Editing a nanobody against RsfS

The target is ribosomal silencing factor RsfS: MTEMNKNSSQPVQNDTSAGKDKVRSTELARLAISALEDKKAEDVRVIDIEEVSVLADYFIIATGNNRTQVQAMADEVEMRLGKAGAAPRQIEGYQAANWILLDFGDVIIHLFDAQNRLFYDLERIWKDGTQIDPDAL

The starting nanobody, numbered sequentially rather than by an antibody scheme: QVQLVESGGGLVQPGGSLRLSCAASGSTSGLVVMGWYRQAPGEQRESVASMNNRGYSLYADSVKGRFTISRDNAKNTVALQMNSLKPEDTAVYYCHAEEVNYHTRKIYWGQGTQVTVSS

Predicted complex (target, then binder):
């Protein structure tokens, strides 16, 4: 075994666990935002929750105008993240589509109709996270 | 770990009133929404009225102006005052409660109480 270390002042880091890699979760969040925008989602909000949750990096909220649109938004997110190698751990609320939760581990996505967006008041959860401009992510 | 118990259903004539009540027990500190759904035979379960823990309420269009939801957060109870009842309101009424955070949405259901509006 030959010595491989040409820049010996720093340890080599060669492994991150799936779901804890901030670069990976940021890539998935960007794909989700793009999918939502292509489906004409409104009021897309992105919150970095790494400081308030050990289980996820990003919380994404978006609004659709009706059940069909909310379902289409969920379908597009699932398809694009699937192509990037991320399957949802859980999808809840798809049939009623007044609120759909898509759990991709490090990225958690909540899709609402407008009425239920205001009703659930997710602002309480957001107060401890860092709000990020979706266009800057 | 949350149990919901409904009461107050029954048989009433059109134009009459009923008051439904639901009490939640168990691990209730995470509940942010309580409310009522209903299901008529052969139909899908539909939302009737819901209230968040800040007092905001949502009503189905078919019941606005006739039904009033109220909630006592200290007792973990929710009530539905149903006035001007119509035969179309006949259904099993289910209490529901929802636990919400960043990671989970969990819905709890009661066993249901029958409301029948018939002359």
């Amino acid at each position: 075994m030959t010595e491989m270390n040409k820049n010996s002042s720093q340890p080599v880091q060669n492994d991150t666990s799936a779901g804890k890699d901030k670069v990976r979760s940021t890539e998935l969040a960007r794909l989700a935002i793009s999918a939502l925008e292509d489906k004409k989602a409104e009021d897309v909000r992105v919150i970095d929750i790494e400081e308030v949750s050990v289980l996820a990096d990003y919380f994404i909220i978006a609004t659709g105008n009706n059940r069909t649109q909310v379902q289409a938004m969920a379908d597009e997110v699932e398809m694009r993240l699937g192509k990037a190698g991320a399957a949802p751990r859980q999808i809840e609320g798809y049939q009623a589509a007044n609120w759909i939760l898509l759990d991709f581990g490090d990225v958690i996505i909540h899709l609402f109709d407008a009425q239920n967006r205001l009703f659930y008041d997710l602002e309480r959860i957001w107060k401890d996270g860092t709000q990020i401009d979706p266009d800057a992510l | 770990q949350v149990q919901l118990v409904e009461s107050g259903g029954g048989l009433v004539q059109p134009g009459g009133s009923l008051r439904l009540s639901c009490a939640a027990s168990g691990s209730t500190s995470g509940l942010v929404v309580m409310g009522w759904y209903r299901q008529a035979p052969g139909e899908q379960r539909e939302s009737v009225a819901s209230m968040n823990n800040r007092g905001y309420s949502l009503y189905a269009d078919s019941v606005k102006g006739r039904f009033t939801i109220s909630r006592d957060n200290a007792k973990n109870t929710v009530a539905l005052q149903m006035n001007s009842l119509k035969p179309e309101d006949t259904a099993v009424y289910y209490c529901h409660a929802e636990e919400v955070n960043y990671h989970t949405r969990k819905i709890y259901w009661g066993q249901g109480t029958q409301v029948t509006v018939s002359s």

All structures and outcomes here are model predictions, and none has been tested in the laboratory.

1. Q: What does N52->G/L58->Y/E98->V/T104->S, spanning CDR2 and CDR3, do to the starting nanobody?

A: Computed binding goes down sharply. In the template, the best design so far, N52 hydrogen-bonds to the backbone of target F119, L58 rests against target Q115 and F119, and E98 hydrogen-bonds to target Y120. T104 only grazes the target. Glycine and valine cannot form those side-chain bonds, which may be why the variant finds no reliable pose.

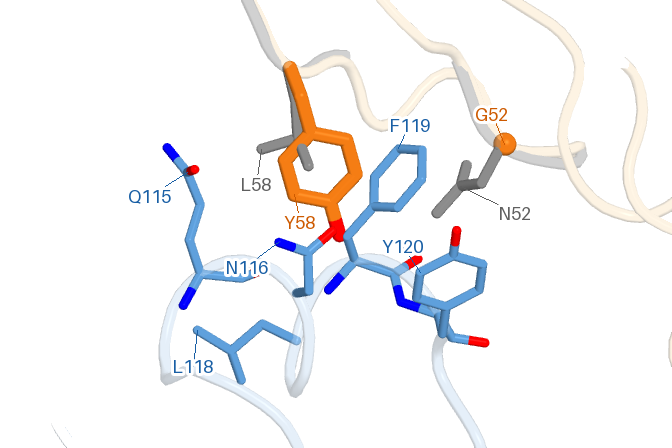
L58->Y and N52->G, overlaid on the template's pose near target Q115, F119 and Y120, with old side chains gray, new ones orange and target residues blue. The close-ups each come from a single predicted structure, whose polar contacts are dashed; the description keeps to bonds found in a majority of the models.

2. Q: How does S50->G/R54->K/L58->T in CDR2 fare alongside Y102->N in CDR3?

A: The variant is far less likely to bind, by the model, and cannot be placed with confidence. Binder S50 and L58 contact target F119, R54 forms a salt bridge with target D121, and Y102 covers target I49, V52 and F59. Lysine keeps the charge, but the other edits remove bulk, plausibly weakening both patches.

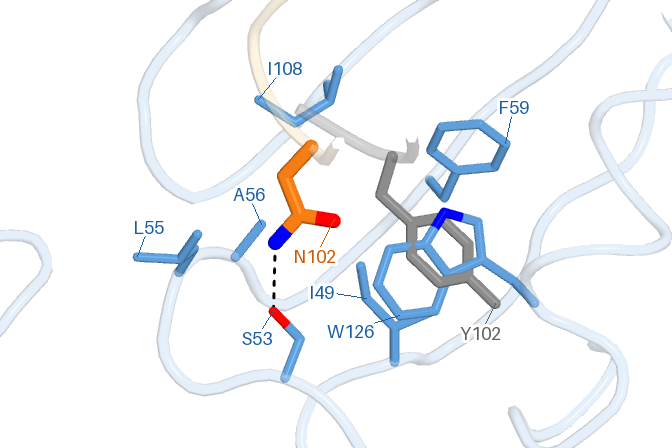
Y102->N near target I49, L55 and F59.

3. Q: What about R105->M alone, in CDR3?

A: Computed binding falls steeply, leaving no dependable pose. Binder R105 lies against target W99 and hydrogen-bonds to its backbone. Methionine is long and flexible but has neither the charge nor the hydrogen-bond donors, so arginine's polar tip probably matters.

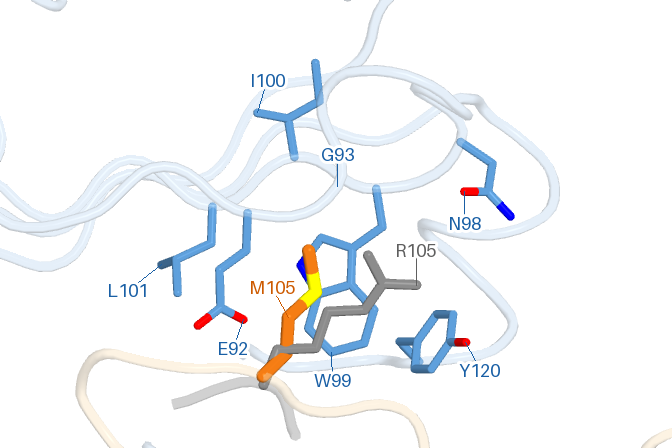
R105->M near target E92, W99 and L101.

4. Q: What follows from V33->A in CDR1 with E98->D in CDR3?

A: Computed binding goes up, and this variant becomes the template. Binder A33 keeps target F119 but loses Y120, which binder V32 now reaches. D98 retains the hydrogen bond to Y120. Elsewhere, binder H103 gains a hydrogen bond to target D103, and binder Y102 trades target V52 for L55. Shorter side chains may let the nanobody settle closer, though neither edit can be credited separately.

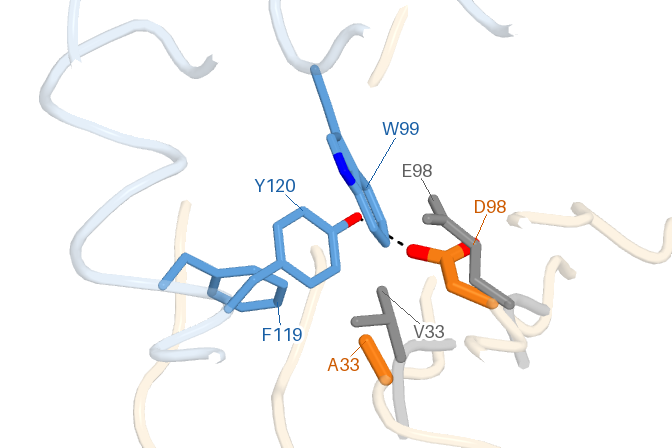
V33->A/E98->D beside target W99, F119 and Y120.

5. Q: How does the model treat Y56->M/L58->M/N101->Y/H103->N, across CDR2 and CDR3?

A: Computed binding stays about level, so the template stands. Binder M56 adds target L118 to its F119 contact, M58 keeps leucine's partners, and Y101 remains peripheral. N103 loses histidine's hydrogen bonds to target L55 and D103. Gains and losses may cancel, or these contacts may count for little.

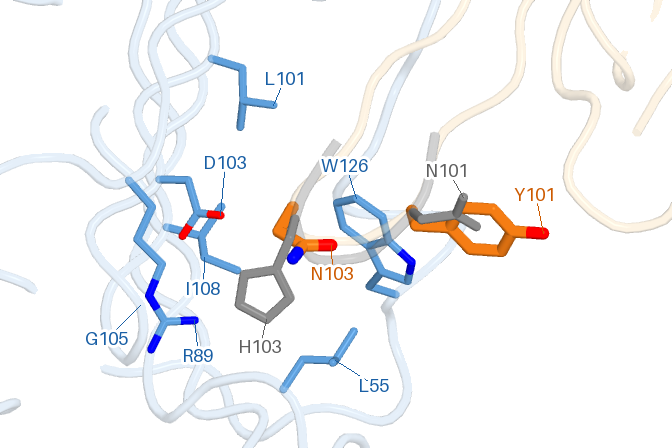
H103->N and N101->Y near target L55, D103, I108 and W126.

6. Q: What happens with V32->S/Y56->W/L58->D/V100->M, touching all three CDRs?

A: By the model, binding becomes much less likely, and no trustworthy pose emerges. The original residues all meet nonpolar target surface: V32 at Y120 and I125, Y56 and L58 at F119, and V100 at W99 and W126. Serine and aspartate suit such surfaces poorly, while tryptophan and methionine could crowd them. Any of these might be responsible.

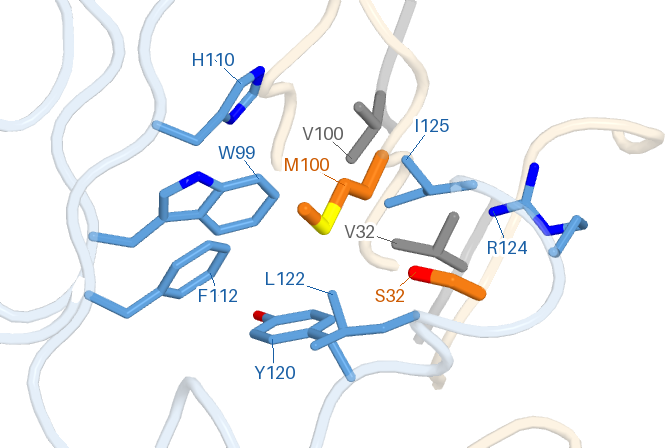
V100->M and V32->S near target W99, Y120 and I125.

7. Q: Where does N52->Q/R105->L, in CDR2 and CDR3, lead?

A: To a large drop in computed binding, with the pose unresolved. Glutamine keeps the amide of binder N52, but its extra length may misalign the bond to the backbone of target F119. Leucine cannot reproduce the bond from binder R105 to target W99, a loss that could suffice, judging by trial 3.

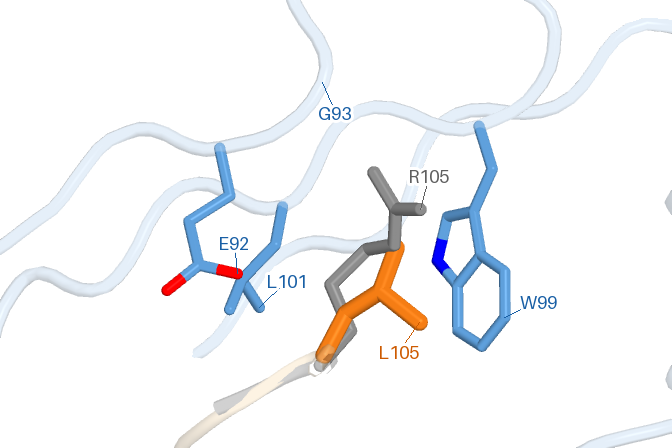
R105->L beside target E92, W99 and L101.

8. Q: What is the effect of N52->F/Y56->L/S57->D in CDR2 plus V100->I in CDR3?

A: The model finds this variant far less likely to bind and gives it no firm placement. Phenylalanine removes binder N52's hydrogen bond to target F119. Binder Y56 and, marginally, S57 also border F119, while V100 meets target W99 and W126. The lost bond is a plausible cause, but is not isolated.

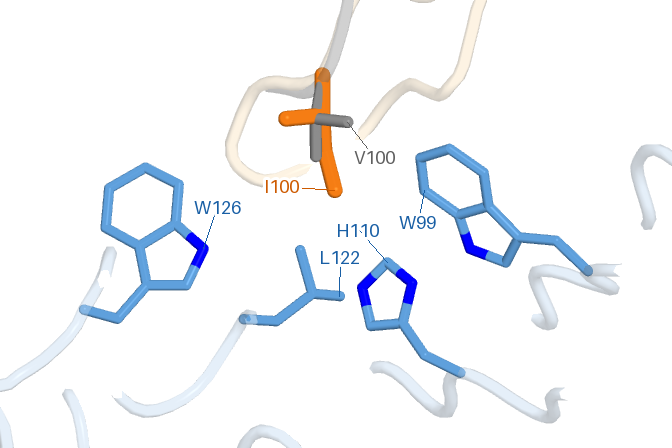
V100->I near target W99, L122 and W126.

9. Q: How does M51->W/N101->V/H103->W/I107->Q, in CDR2 and CDR3, turn out?

A: Computed binding rises, giving a new template with a shifted pose. Binder position 103 leaves target L55 and D103, and its tryptophan lies against target S53 and W126, with a backbone hydrogen bond to target H110. Binder Q107 hydrogen-bonds to target E92, where isoleucine had no lasting contact. W51 and V101 hardly engage. In the framework, Y37 gains a hydrogen bond to target N98 and Q44 reaches target R67, while binder V100 loses target W99. The larger ring and new polar bonds may all contribute.

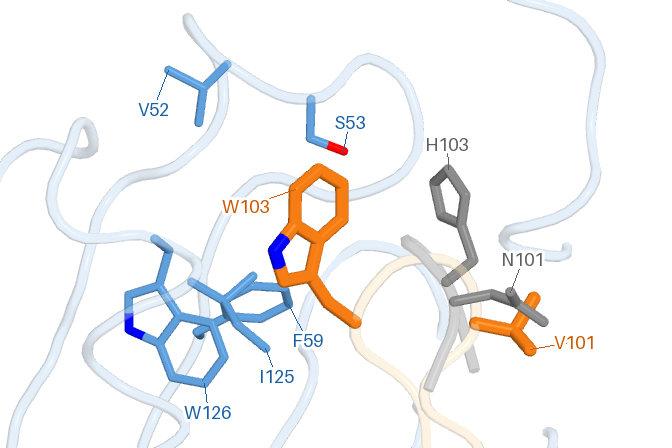
H103->W and N101->V, with the old binder overlaid, near target V52, S53, F59 and W126.

10. Q: What does R54->M/S57->F/L58->M/R105->M do to CDR2 and CDR3?

A: Computed binding goes down heavily, and the pose becomes uncertain. Binder R54 and R105 hydrogen-bond to the backbones of target F119 and W99 respectively, which methionine cannot do. S57 is marginal to the interface, and M58 was tolerated in trial 5, so the arginines are the likelier explanation.

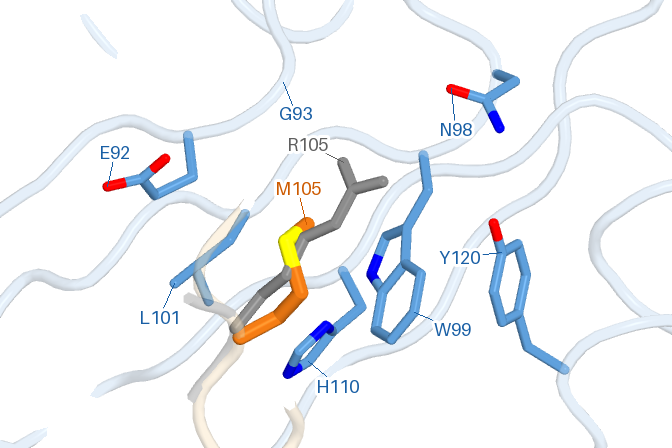
R105->M near target E92, W99 and L101.

11. Q: And Y102->D by itself, in CDR3?

A: This variant is more likely to bind, by the model, and is carried forward as the template. Tyrosine and aspartate both touch target L55, and no new bond appears, so the contacts do not explain the gain. In this pose, binder position 102 evidently needs no ring.

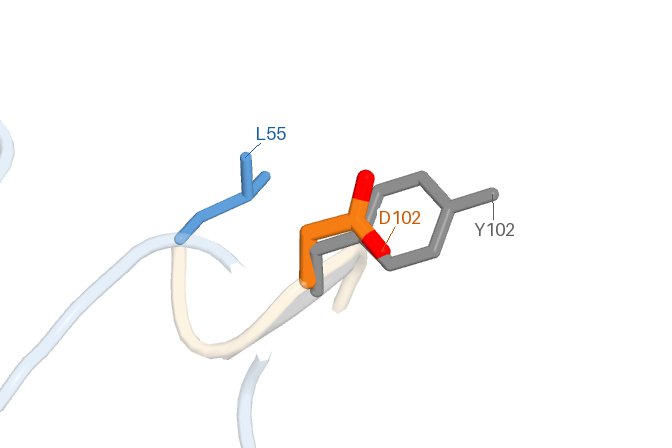
Y102->D beside target L55.

12. Q: What comes of Y59->V, in CDR2?

A: Computed binding is essentially unchanged, and the template stays. Binder Y59 only brushes target Q115, and valine makes no lasting contact, so there is probably little to lose here.

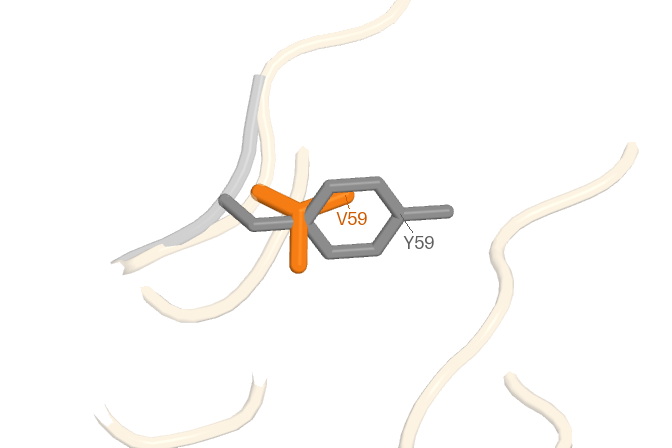
Y59->V, with no target residue near enough to draw.

13. Q: How does A33->W fare in CDR1?

A: Computed binding drops a long way. Binder A33 sits against target F119 and Y120. Tryptophan also reaches target W99, L122 and I125, but binder V32 loses Y120. The bulky ring probably crowds a close-fitting spot: touching more of the target need not mean fitting it better.

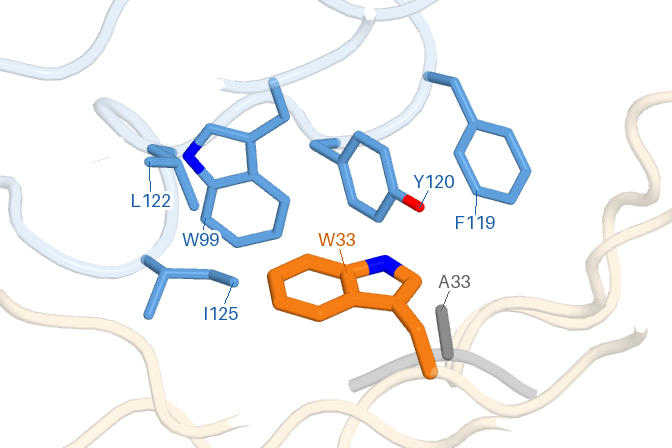
A33->W among target W99, F119, Y120, L122 and I125.

14. Q: What results from R54->Y/S57->M in CDR2 with R105->T/Q107->H in CDR3?

A: The model rates binding as far less likely and settles on no convincing pose. Tyrosine cannot keep binder R54's salt bridge to target D121, threonine is probably too short for R105's bond to target W99, and histidine may disturb Q107's bond to target E92. S57 has little contact to lose. These effects cannot be separated.

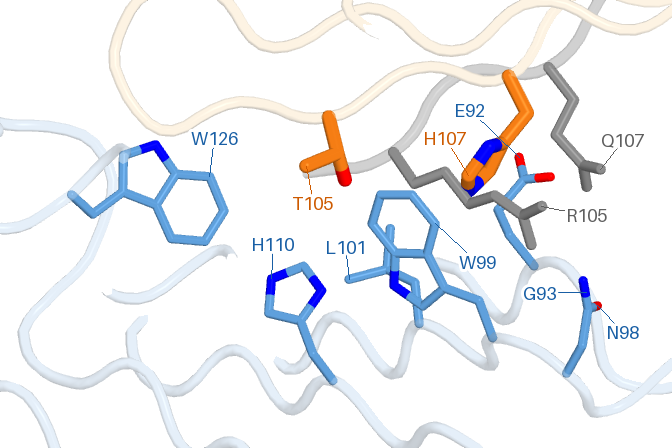
R105->T/Q107->H near target E92, W99 and L101.

15. Q: What does W51->M/Y56->D/S57->T in CDR2 do together with W103->F in CDR3?

A: Computed binding holds roughly steady, and the template is kept. The CDR2 positions merely skim target F119 before and after. Binder F103 loses target F59 but preserves tryptophan's contacts with target I49, V52, S53 and W126, and the backbone bond to H110. A smaller aromatic ring seems able to do much the same job.

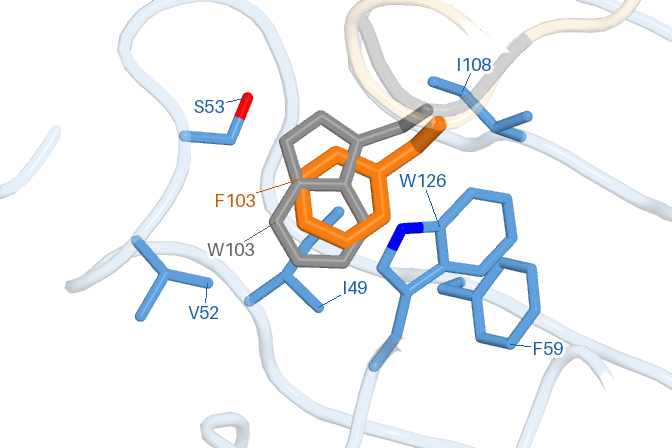
W103->F near target I49, V52, F59 and W126.

The best design overall comes from trial 11 and carries V33->A/M51->W/E98->D/N101->V/Y102->D/H103->W/I107->Q. Its computed binding is far above the starting nanobody's, and its interface is confidently predicted.

Its sequence is: QVQLVESGGGLVQPGGSLRLSCAASGSTSGLVAMGWYRQAPGEQRESVASWNNRGYSLYADSVKGRFTISRDNAKNTVALQMNSLKPEDTAVYYCHADEVVDWTRKQYWGQGTQVTVSS

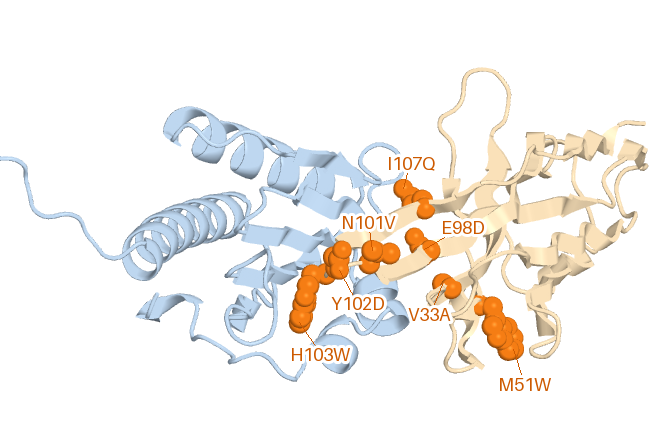
The final complex, with the target pale blue, the binder pale orange and side chains that differ from the start as orange spheres.

The predictions favor a binder that surrounds the target's helical F119 and Y120 with close-fitting side chains: valine at 32, alanine at 33, serine at 50, and leucine or methionine at 58. Binder N52 and R54 bond to the F119 backbone, R54 pairs with target D121, and D98 bonds to Y120, although none of these is tested alone.

On the target's strands, the model favors binder R105 against W99, the best-supported requirement, with Q107 bonding to target E92. It also favors an aromatic ring at binder 103, against target I49, V52 and W126, and aspartate over tyrosine at binder 102. Binder positions 51, 56, 57 and 59 appear more forgiving.

The predictions argue against a bulky residue at binder 33 and against replacing R105. Changes to N52 or R54 also look risky, since every variant carrying one has much lower computed binding, though always alongside other edits.